Researcher: The target is a PqqD family protein from Streptomyces: MVLHSIRRTARRTGGERPPQKAVVEGLRAEPDLMAKVLPDGRLDLFSPRTGIRHRCGPLGTSMWIALQQNDWDPGRAAAELAPLWGGDEEGIRAELNGWVGEFLAAGLLTIRPH

The starting antibody Fv, with heavy (HC) and light (LC) chains each numbered sequentially, is: VH: QVQLQESGPGLVKPSETLSLTCTVSGFPIEFTILHWVRQAPGKGLEWLGVIFPPPLTNYNTPFTSRLTISVDTSKNQFSLKLSSVTAADTAVYYCARSRSGAFEHWGQGTLVTVSS VL: EIVLTQSPDFQSVTPKEKVTITCRASQSVGYYLHWYQQKPDQSPKLLIKHADTLHSGIPSRFSGSGSGTDFTLTINSLEAEDAATYYCQQSRKTPRTFGQGTKLEIK

Backbone model:
Amino acid sequence: MVLHSIRRTARRTGGERPPQKAVVEGLRAEPDLMAKVLPDGRLDLFSPRTGIRHRCGPLGTSMWIALQQNDWDPGRAAAELAPLWGGDEEGIRAELNGWVGEFLAAGLLTIRPH
Amino acid sequence: QVQLQESGPGLVKPSETLSLTCTVSGFPIEFTILHWVRQAPGKGLEWLGVIFPPPLTNYNTPFTSRLTISVDTSKNQFSLKLSSVTAADTAVYYCARSRSGAFEHWGQGTLVTVSS
Amino acid sequence: EIVLTQSPDFQSVTPKEKVTITCRASQSVGYYLHWYQQKPDQSPKLLIKHADTLHSGIPSRFSGSGSGTDFTLTINSLEAEDAATYYCQQSRKTPRTFGQGTKLEIK
């Protein structure tokens, strides 16, 4: 309902052409980041360079992997995830943007030219 | 670099369970979005389901009661089990990897015939 | 579920000519429409992703266009090896669905 009230005045949203660039251009994982999916679906992330350790629950695991598999582009990742979860693509995109911010703040992602 | 290979019995009796394995090389399976797709002889492509880490599955509606997709990360394999098969389940079965919704990598396919 | 309808079902074509195949979706899929080529006894091969992006290693004679519900695959100068069946596929919603296919034969 909330998304429908917003869309009442907007042009088509959700399923539109993906951005030609990622929302944050040059987004990538911290160099040498070690990632392991645990048997219970959690994700362990460790940077030997910075010493940062981070553990995500299963939701964070899915978000991380969807981003990684889709060139760290939240729009493309949301398009992959929304059908799997039966959710609204725009809502999932907003969640993914939030997770990118969290991963950046934690030092797990960086913004660098390739 | 990423390669997929289906394996399993080519002949299954009606009412039994069809069981296939896809072996993935060139990338750790736990970081991969993997699907099963089938094609009846002379017919089009039919999506069966997906497995997504941590193992989350979603199945095409006609198969929700008969289909199980699972993963074995220690062997870098994922599998399909389809119970209570009939002749309508005769098809070439493909495993595939998706990125951004497109199936970028496909196995070679394996024909499964359901016959007494 | 989103039904994809291709046209034509079959086409016999002369080499070096331009071929156009269409795909119509029963509801909008945005740009989440992909094209595959399948030759006899082979697995499908991705040609075009996201309506108009040529996949790596695919010849430039292939192109795609469209958005929403109407999509087109174009082969600009058909070659003999292009004899195959072509499928569109949408990834906007679950279940993933394919068009019924378009078979191209070379005269």
């Amino acid at each position: 309902m909330v998304l429908h009230s917003i869309r009442r005045t907007a042009r088509r949203t959700g399923g539109e052409r993906p951005p030609q660039k990622a929302v944050v251009e040059g987004l990538r994982a911290e160099p040498d980041l070690m990632a392991k999916v645990l048997p219970d679906g959690r994700l362990d992330l460790f940077s030997p360079r910075t010493g940062i350790r981070h553990r995500c629950g299963p939701l964070g695991t899915s978000m991380w992997i969807a981003l990684q598999q889709n060139d760290w582009d939240p729009g493309r990742a949301a398009a992959e995830l929304a059908p799997l979860w039966g959710g609204d693509e725009e809502g999932i995109r907003a969640e993914l943007n939030g997770w990118v911010g969290e991963f950046l703040a934690a030092g797990l992602l960086t913004i660098r030219p390739h | 670099q990423v390669q997929l290979q289906e394996s399993g019995p080519g002949l299954v009796k009606p009412s039994e369970t069809l069981s296939l394995t896809c072996t993935v090389s060139g990338f750790p399976i736990e970081f991969t979005i993997l699907h099963w797709v089938r094609q009846a002889p002379g017919k089009g492509l039919e999506w069966l389901g997906v497995i997504f880490p941590p193992p989350l599955t979603n199945y095409n509606t006609p198969f929700t009661s008969r289909l199980t997709i699972s993963v074995d990360t220690s062997k870098n394999q994922f599998s399909l089990k389809l119970s209570s098969v009939t002749a309508a389940d005769t098809a070439v079965y493909y495993c595939a990897r998706s990125r951004s919704g497109a199936f970028e990598h496909w196995g070679q396919g394996t024909l499964v015939t359901v016959s007494s | 579920e989103i039904v994809l309808t291709q046209s034509p079902d079959f086409q016999s074509v002369t080499p070096k000519e331009k071929v156009t195949i269409t795909c119509r979706a029963s509801q909008s899929v945005g740009y989440y429409l992909h094209w595959y080529q399948q030759k006899p006894d082979q697995s499908p091969k991705l040609l075009i992703k996201h309506a108009d992006t040529l996949h790596s290693g695919i010849p430039s004679r292939f192109s795609g266009s469209g958005s929403g519900t109407d999509f087109t695959l174009t082969i600009n100068s058909l070659e003999a090896e292009d004899a195959a069946t072509y499928y569109c596929q949408q990834s906007r919603k679950t279940p993933r669905t394919f068009g019924q296919g378009t078979k191209l034969e070379i005269k």

Modeller: All structures and binding effects here are computed predictions, not measurements.

Researcher: Does HC P54L, in CDR-H2, make the antibody bind better?

Modeller: No, it is predicted to bind worse, so the start remains the incumbent. Neither version can be placed reliably on the target, leaving no contacts to explain why.

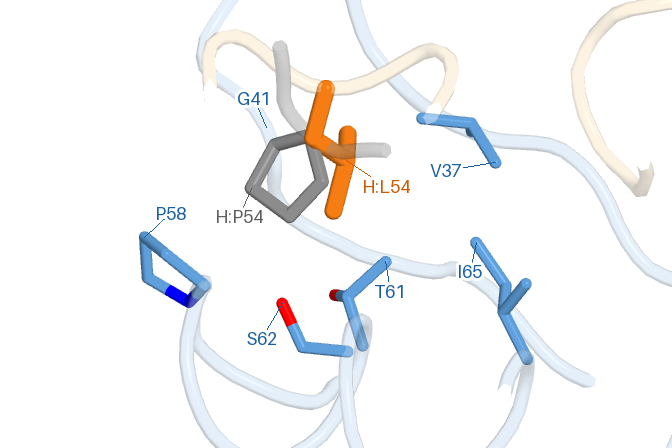
HC P54L near target Gly41, Pro58 and Ser62, with the old side chain gray, the new one orange and target residues blue. Here and below, any dashes link polar atoms that lie close in one sampled model; some don't hold up in repeat predictions, and the text doesn't count them.

Researcher: Is HC F31Y, in CDR-H1, an improvement?

Modeller: No, a predicted regression. Tyrosine adds a polar hydroxyl to the ring, but with the binding geometry still uncertain, the cause is unclear.

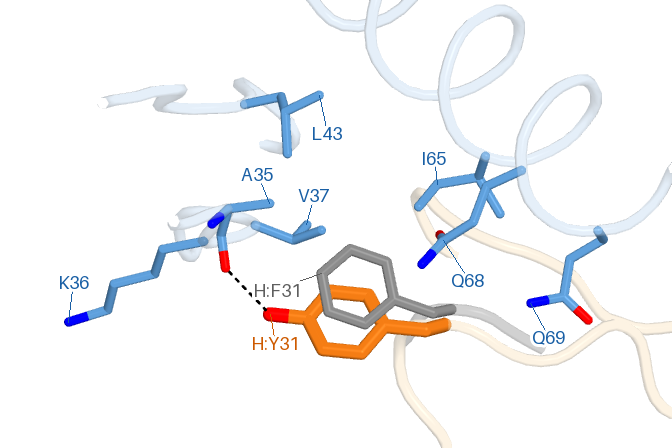
HC F31Y near target Ala35, Val37, Leu43 and Ile65.

Researcher: True or false: HC P53F, in CDR-H2, would outperform the incumbent.

Modeller: True, by a wide predicted margin, and it becomes the incumbent. The complex now has a credible arrangement, with the HC Phe53 backbone hydrogen-bonding to target Ser62. Replacing proline frees the backbone and adds an aromatic ring, and either could help seat the loop.

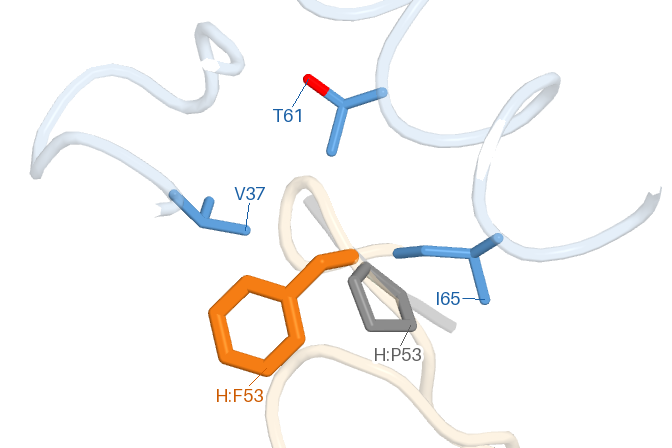
HC P53F near target Val37, Thr61 and Ile65.

Researcher: Does adding HC I33F, in CDR-H1, strengthen binding?

Modeller: Yes, predicted binding rises sharply, and the mutation is kept. Isoleucine lies against target Glu80, while phenylalanine also reaches Ala66, Gln69, Leu81 and Leu84, probably filling a space between helices. HC Phe52 gains target Ile65 and Ala66, although the hydrogen bonds to target Ser62 and Leu84 disappear.

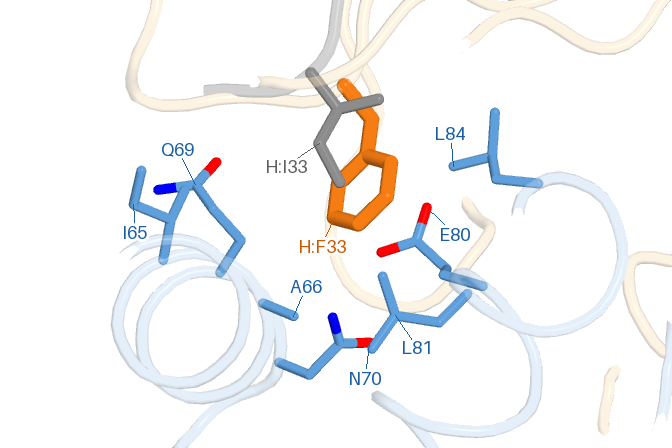
HC I33F among target Ala66, Gln69, Glu80, Leu81 and Leu84.

Researcher: Does HC F33N improve on that?

Modeller: No, it is a large predicted regression, so HC Phe33 stays. The ring's contacts give way to a complex with no dependable arrangement. Asparagine is probably too small and polar to cover target Ala66, Leu81 and Leu84.

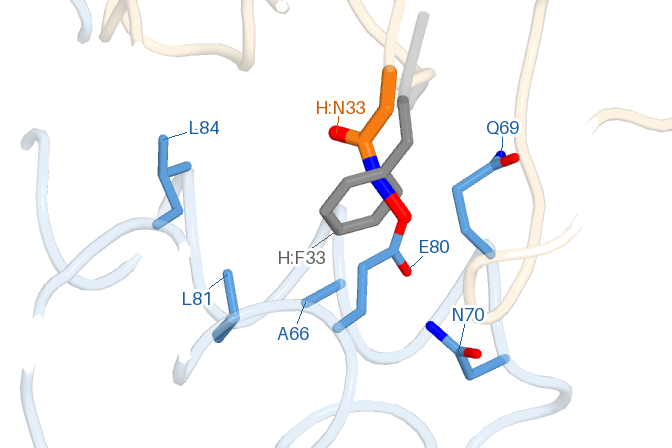
HC F33N among target Ala66, Gln69, Glu80, Leu81 and Leu84.

Researcher: True or false: LC R92L, in CDR-L3, would beat the incumbent.

Modeller: False, it is expected to underperform. Arginine forms a salt bridge with target Glu89, whereas leucine only grazes it. Losing that charge pairing is the likely cost.

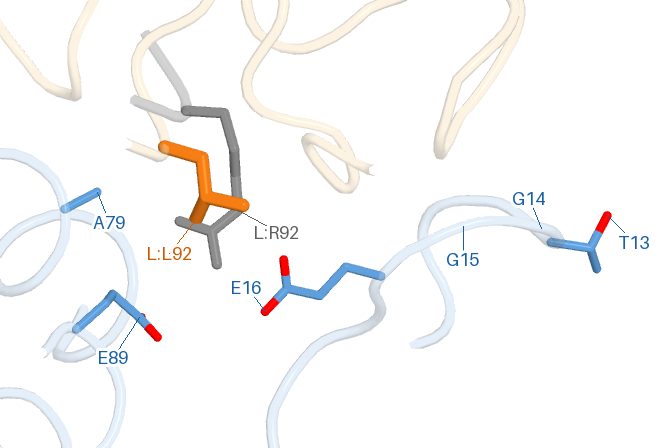
LC R92L near target Ala79 and Glu89.

Researcher: Does HC P54I make it bind better?

Modeller: No, predicted binding is much worse. Proline just brushes target Ser62. Isoleucine presses against target Gly41 and Pro58, but HC Arg99 and LC Arg96 lose hydrogen bonds to the target backbone at Gln68 and Ala79. Since leucine also fares poorly here, proline may hold a useful loop shape.

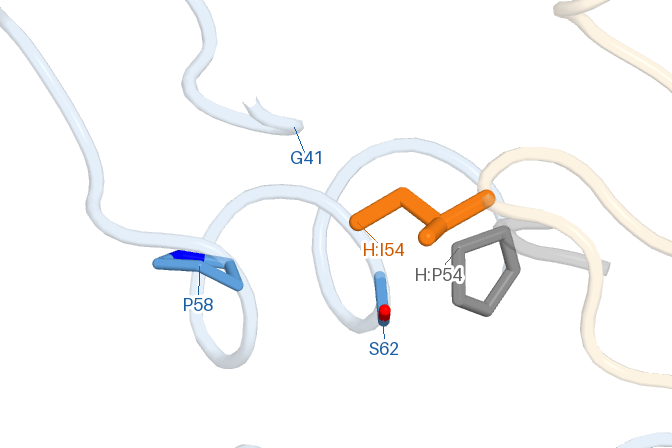
HC P54I near target Gly41, Pro58 and Ser62.

Researcher: Is the design with HC N58L, in CDR-H2, an improvement?

Modeller: No, modelled binding is neither better nor worse, and asparagine stays. Its packing and hydrogen bond with target Pro83, the latter to the backbone, are exchanged for leucine's nonpolar contact with target Leu84. These and the shifts in neighbouring contacts may roughly cancel.

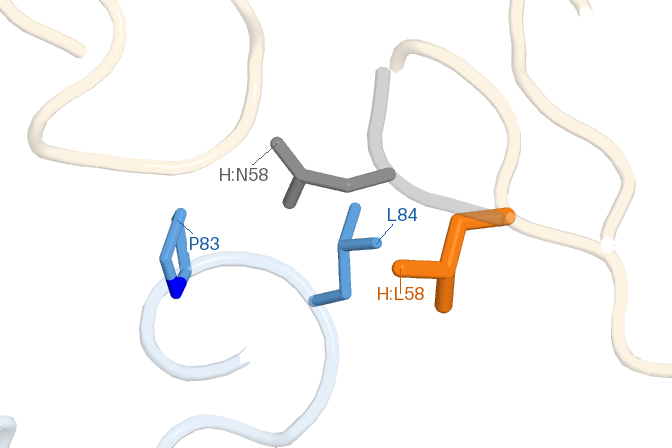
HC N58L beside target Pro83 and Leu84.

Researcher: True or false: LC R92E would outperform the incumbent.

Modeller: False, it is predicted to fall behind. The salt bridge to target Glu89 becomes a pair of nearby negative charges, which presumably repel. LC Tyr32 and LC Arg96 also lose hydrogen bonds to the target backbone. Together with leucine's result, this argues for a positive charge here.

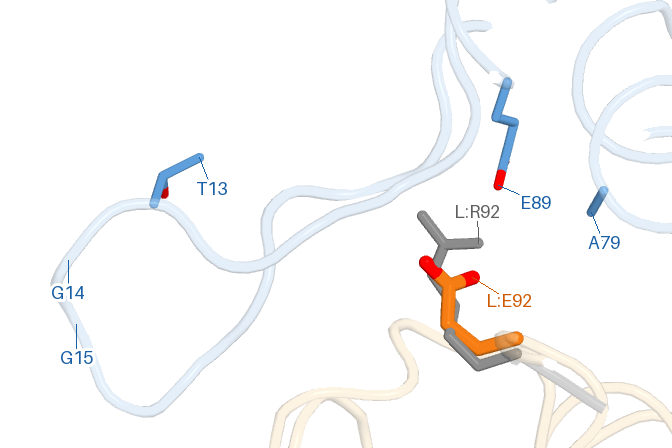
LC R92E near target Ala79 and Glu89.

Researcher: Does LC S91A, in CDR-L3, help binding?

Modeller: No, computed binding stays about the same, and the incumbent stands. Both side chains only skim target Ala79, so the hydroxyl seems to contribute little.

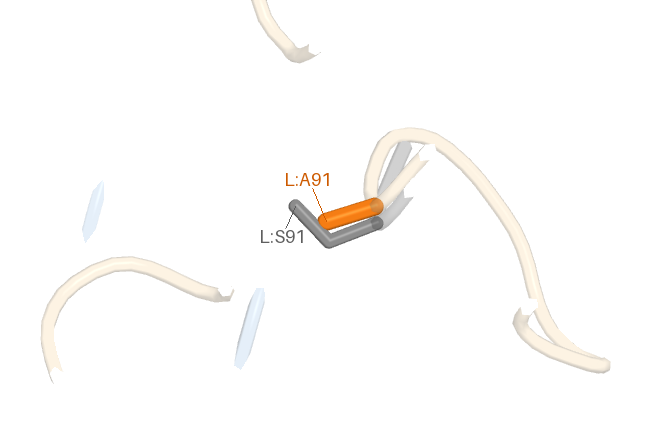
LC S91A, with no target residue close enough to be drawn.

Researcher: Does HC F52L, in CDR-H2, represent an improvement?

Modeller: No, a modelled regression. Phenylalanine spans target Ile65, Ala66, Leu81 and Leu84, while leucine retains only Leu84, and neighbouring HC Phe53 loses contacts too. This nonpolar patch seems to need the ring's breadth.

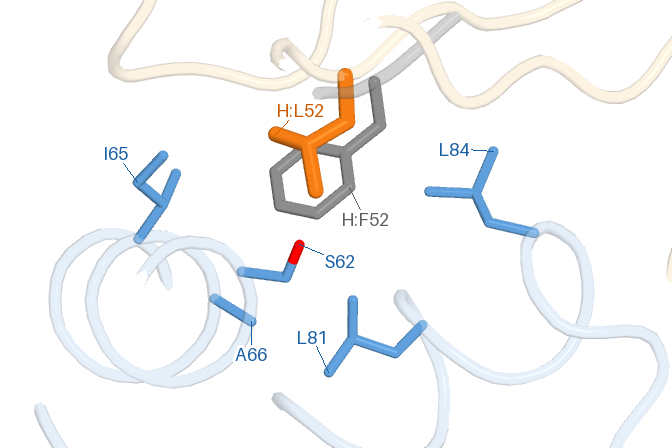
HC F52L among target Ile65, Ala66, Leu81 and Leu84.

Researcher: True or false: HC F33W would beat the incumbent.

Modeller: False, it is predicted to do far worse. Tryptophan keeps most of phenylalanine's partners but loses target Ala66, as does HC Phe52, and HC Phe53 leaves target Gly41 and Thr61. The larger ring probably displaces its neighbours, making phenylalanine the best fit among the residues tried.

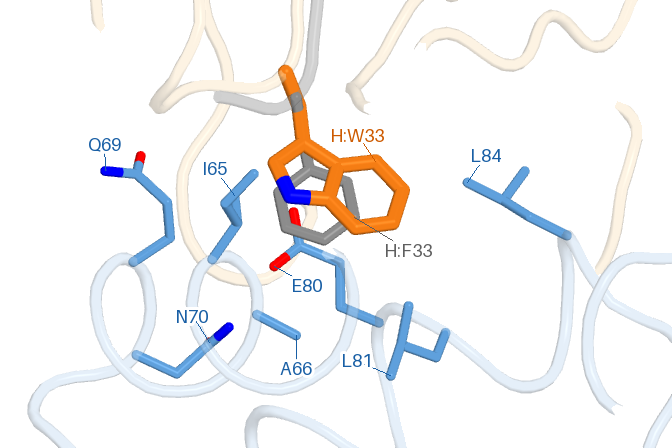
HC F33W among target Ala66, Gln69, Glu80, Leu81 and Leu84.

Researcher: Does HC R99F, in CDR-H3, tighten binding?

Modeller: No, predicted binding drops steeply. Arginine makes a salt bridge with target Asp71 and hydrogen-bonds to the backbone of target Gln68. Phenylalanine can do neither and rests against target Gln69, while the CDR-H2 rings lose some packing. An aromatic contact appears to be a poor substitute at this polar site.

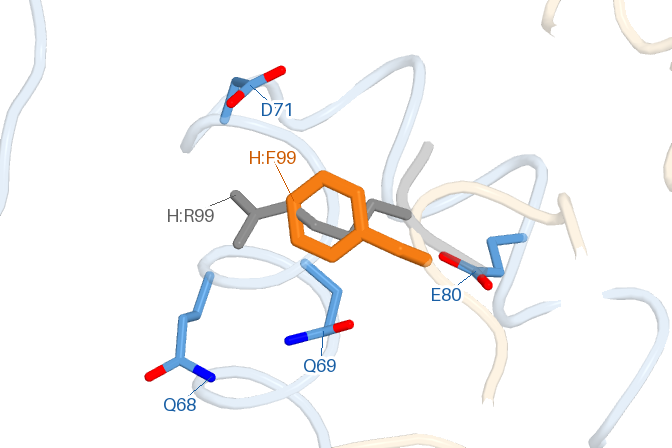
HC R99F near target Gln68, Gln69 and Asp71.

Researcher: Is HC V50L, in CDR-H2, an improvement?

Modeller: No, the prediction is a regression. Valine scarcely reaches target Leu84 and leucine meets it more fully, but HC Phe31 and HC Phe52 both lose target Ile65. The extra bulk may shift those rings, outweighing the contacts gained nearby.

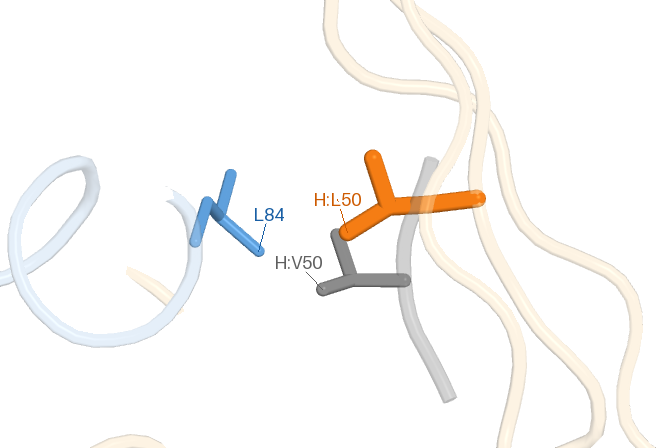
HC V50L beside target Leu84.

Researcher: True or false: LC T94S, in CDR-L3, would outperform the incumbent.

Modeller: True, it is predicted to bind better and becomes the incumbent. Serine lacks threonine's methyl group, yet both sit against target Pro83. Elsewhere, HC Phe33 loses target Leu81, and HC Asn58 and HC Ser100 lose hydrogen bonds, so the contacts don't explain the gain.

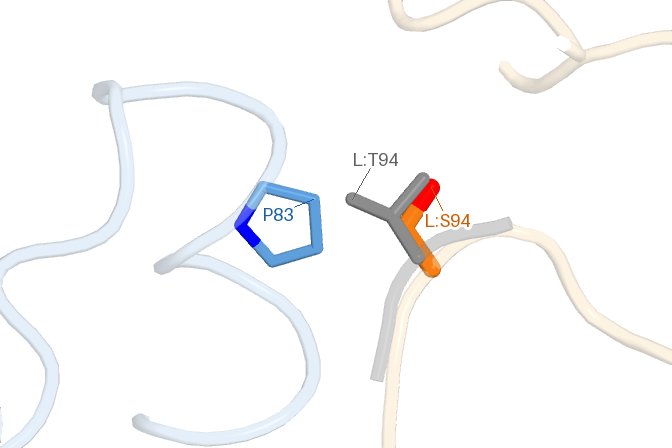
LC T94S beside target Pro83.

Researcher: Does HC F53K make that design bind better?

Modeller: No, it is expected to bind worse, so phenylalanine stays. The ring covers target Val37, Gly41, Thr61, Ser62 and Ile65, whereas lysine keeps only Thr61 and Ser62. HC Ser98 also loses its hydrogen bond to target Glu80. A flexible, charged chain probably suits the patch's nonpolar side poorly.

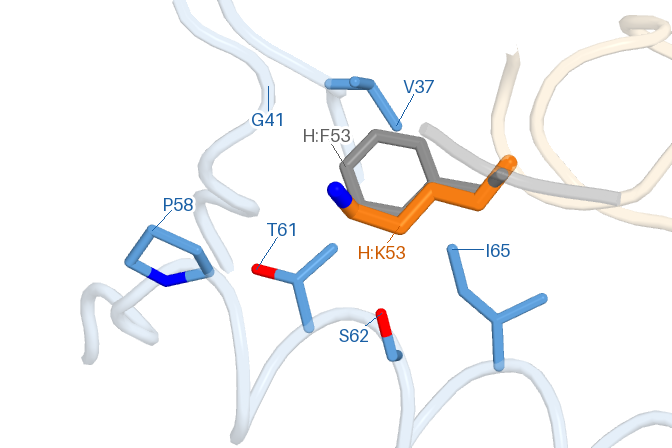
HC F53K near target Val37, Gly41, Thr61, Ser62 and Ile65.

Researcher: Which design ranks best overall?

Modeller: The one with HC P53F/I33F and LC T94S, predicted to bind far better than the start: VH: QVQLQESGPGLVKPSETLSLTCTVSGFPIEFTFLHWVRQAPGKGLEWLGVIFFPPLTNYNTPFTSRLTISVDTSKNQFSLKLSSVTAADTAVYYCARSRSGAFEHWGQGTLVTVSS VL: EIVLTQSPDFQSVTPKEKVTITCRASQSVGYYLHWYQQKPDQSPKLLIKHADTLHSGIPSRFSGSGSGTDFTLTINSLEAEDAATYYCQQSRKSPRTFGQGTKLEIK

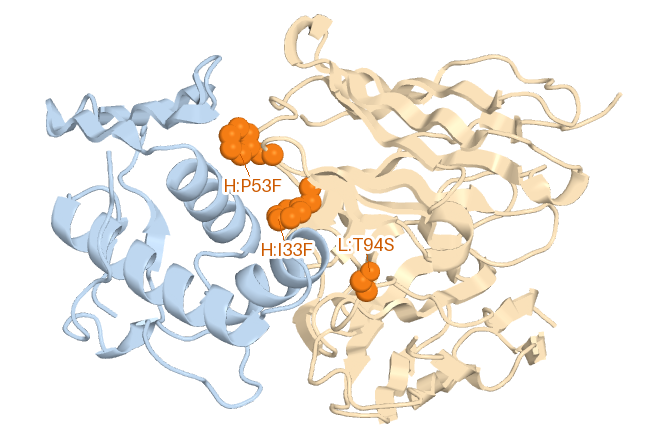
The whole final complex, with the target pale blue, the antibody pale orange, and the HC P53F/I33F and LC T94S side chains as orange spheres.

Researcher: What does this target want from a binder?

Modeller: The predictions favor a core of phenylalanines. HC Phe33 and HC Phe52 cover the target's helical surface around Ala66 and Leu84, while HC Phe31 and HC Phe53 meet target Val37 and Ile65.

Around that core, they favor arginines facing acids, with HC Arg99 at target Asp71 and LC Arg92 at target Glu89. HC Thr32, Arg97, Ser98 and Ser100 supply hydrogen bonds across target Gln69, Asp71 and Glu80. Beside target Pro83, LC Ser94 is preferred to threonine.

They argue against shrinking or enlarging the core rings, replacing them with polar side chains, or removing either salt bridge. HC Val50 and HC Pro54 are best left compact, because extra local contact there comes with losses elsewhere and weaker predicted binding.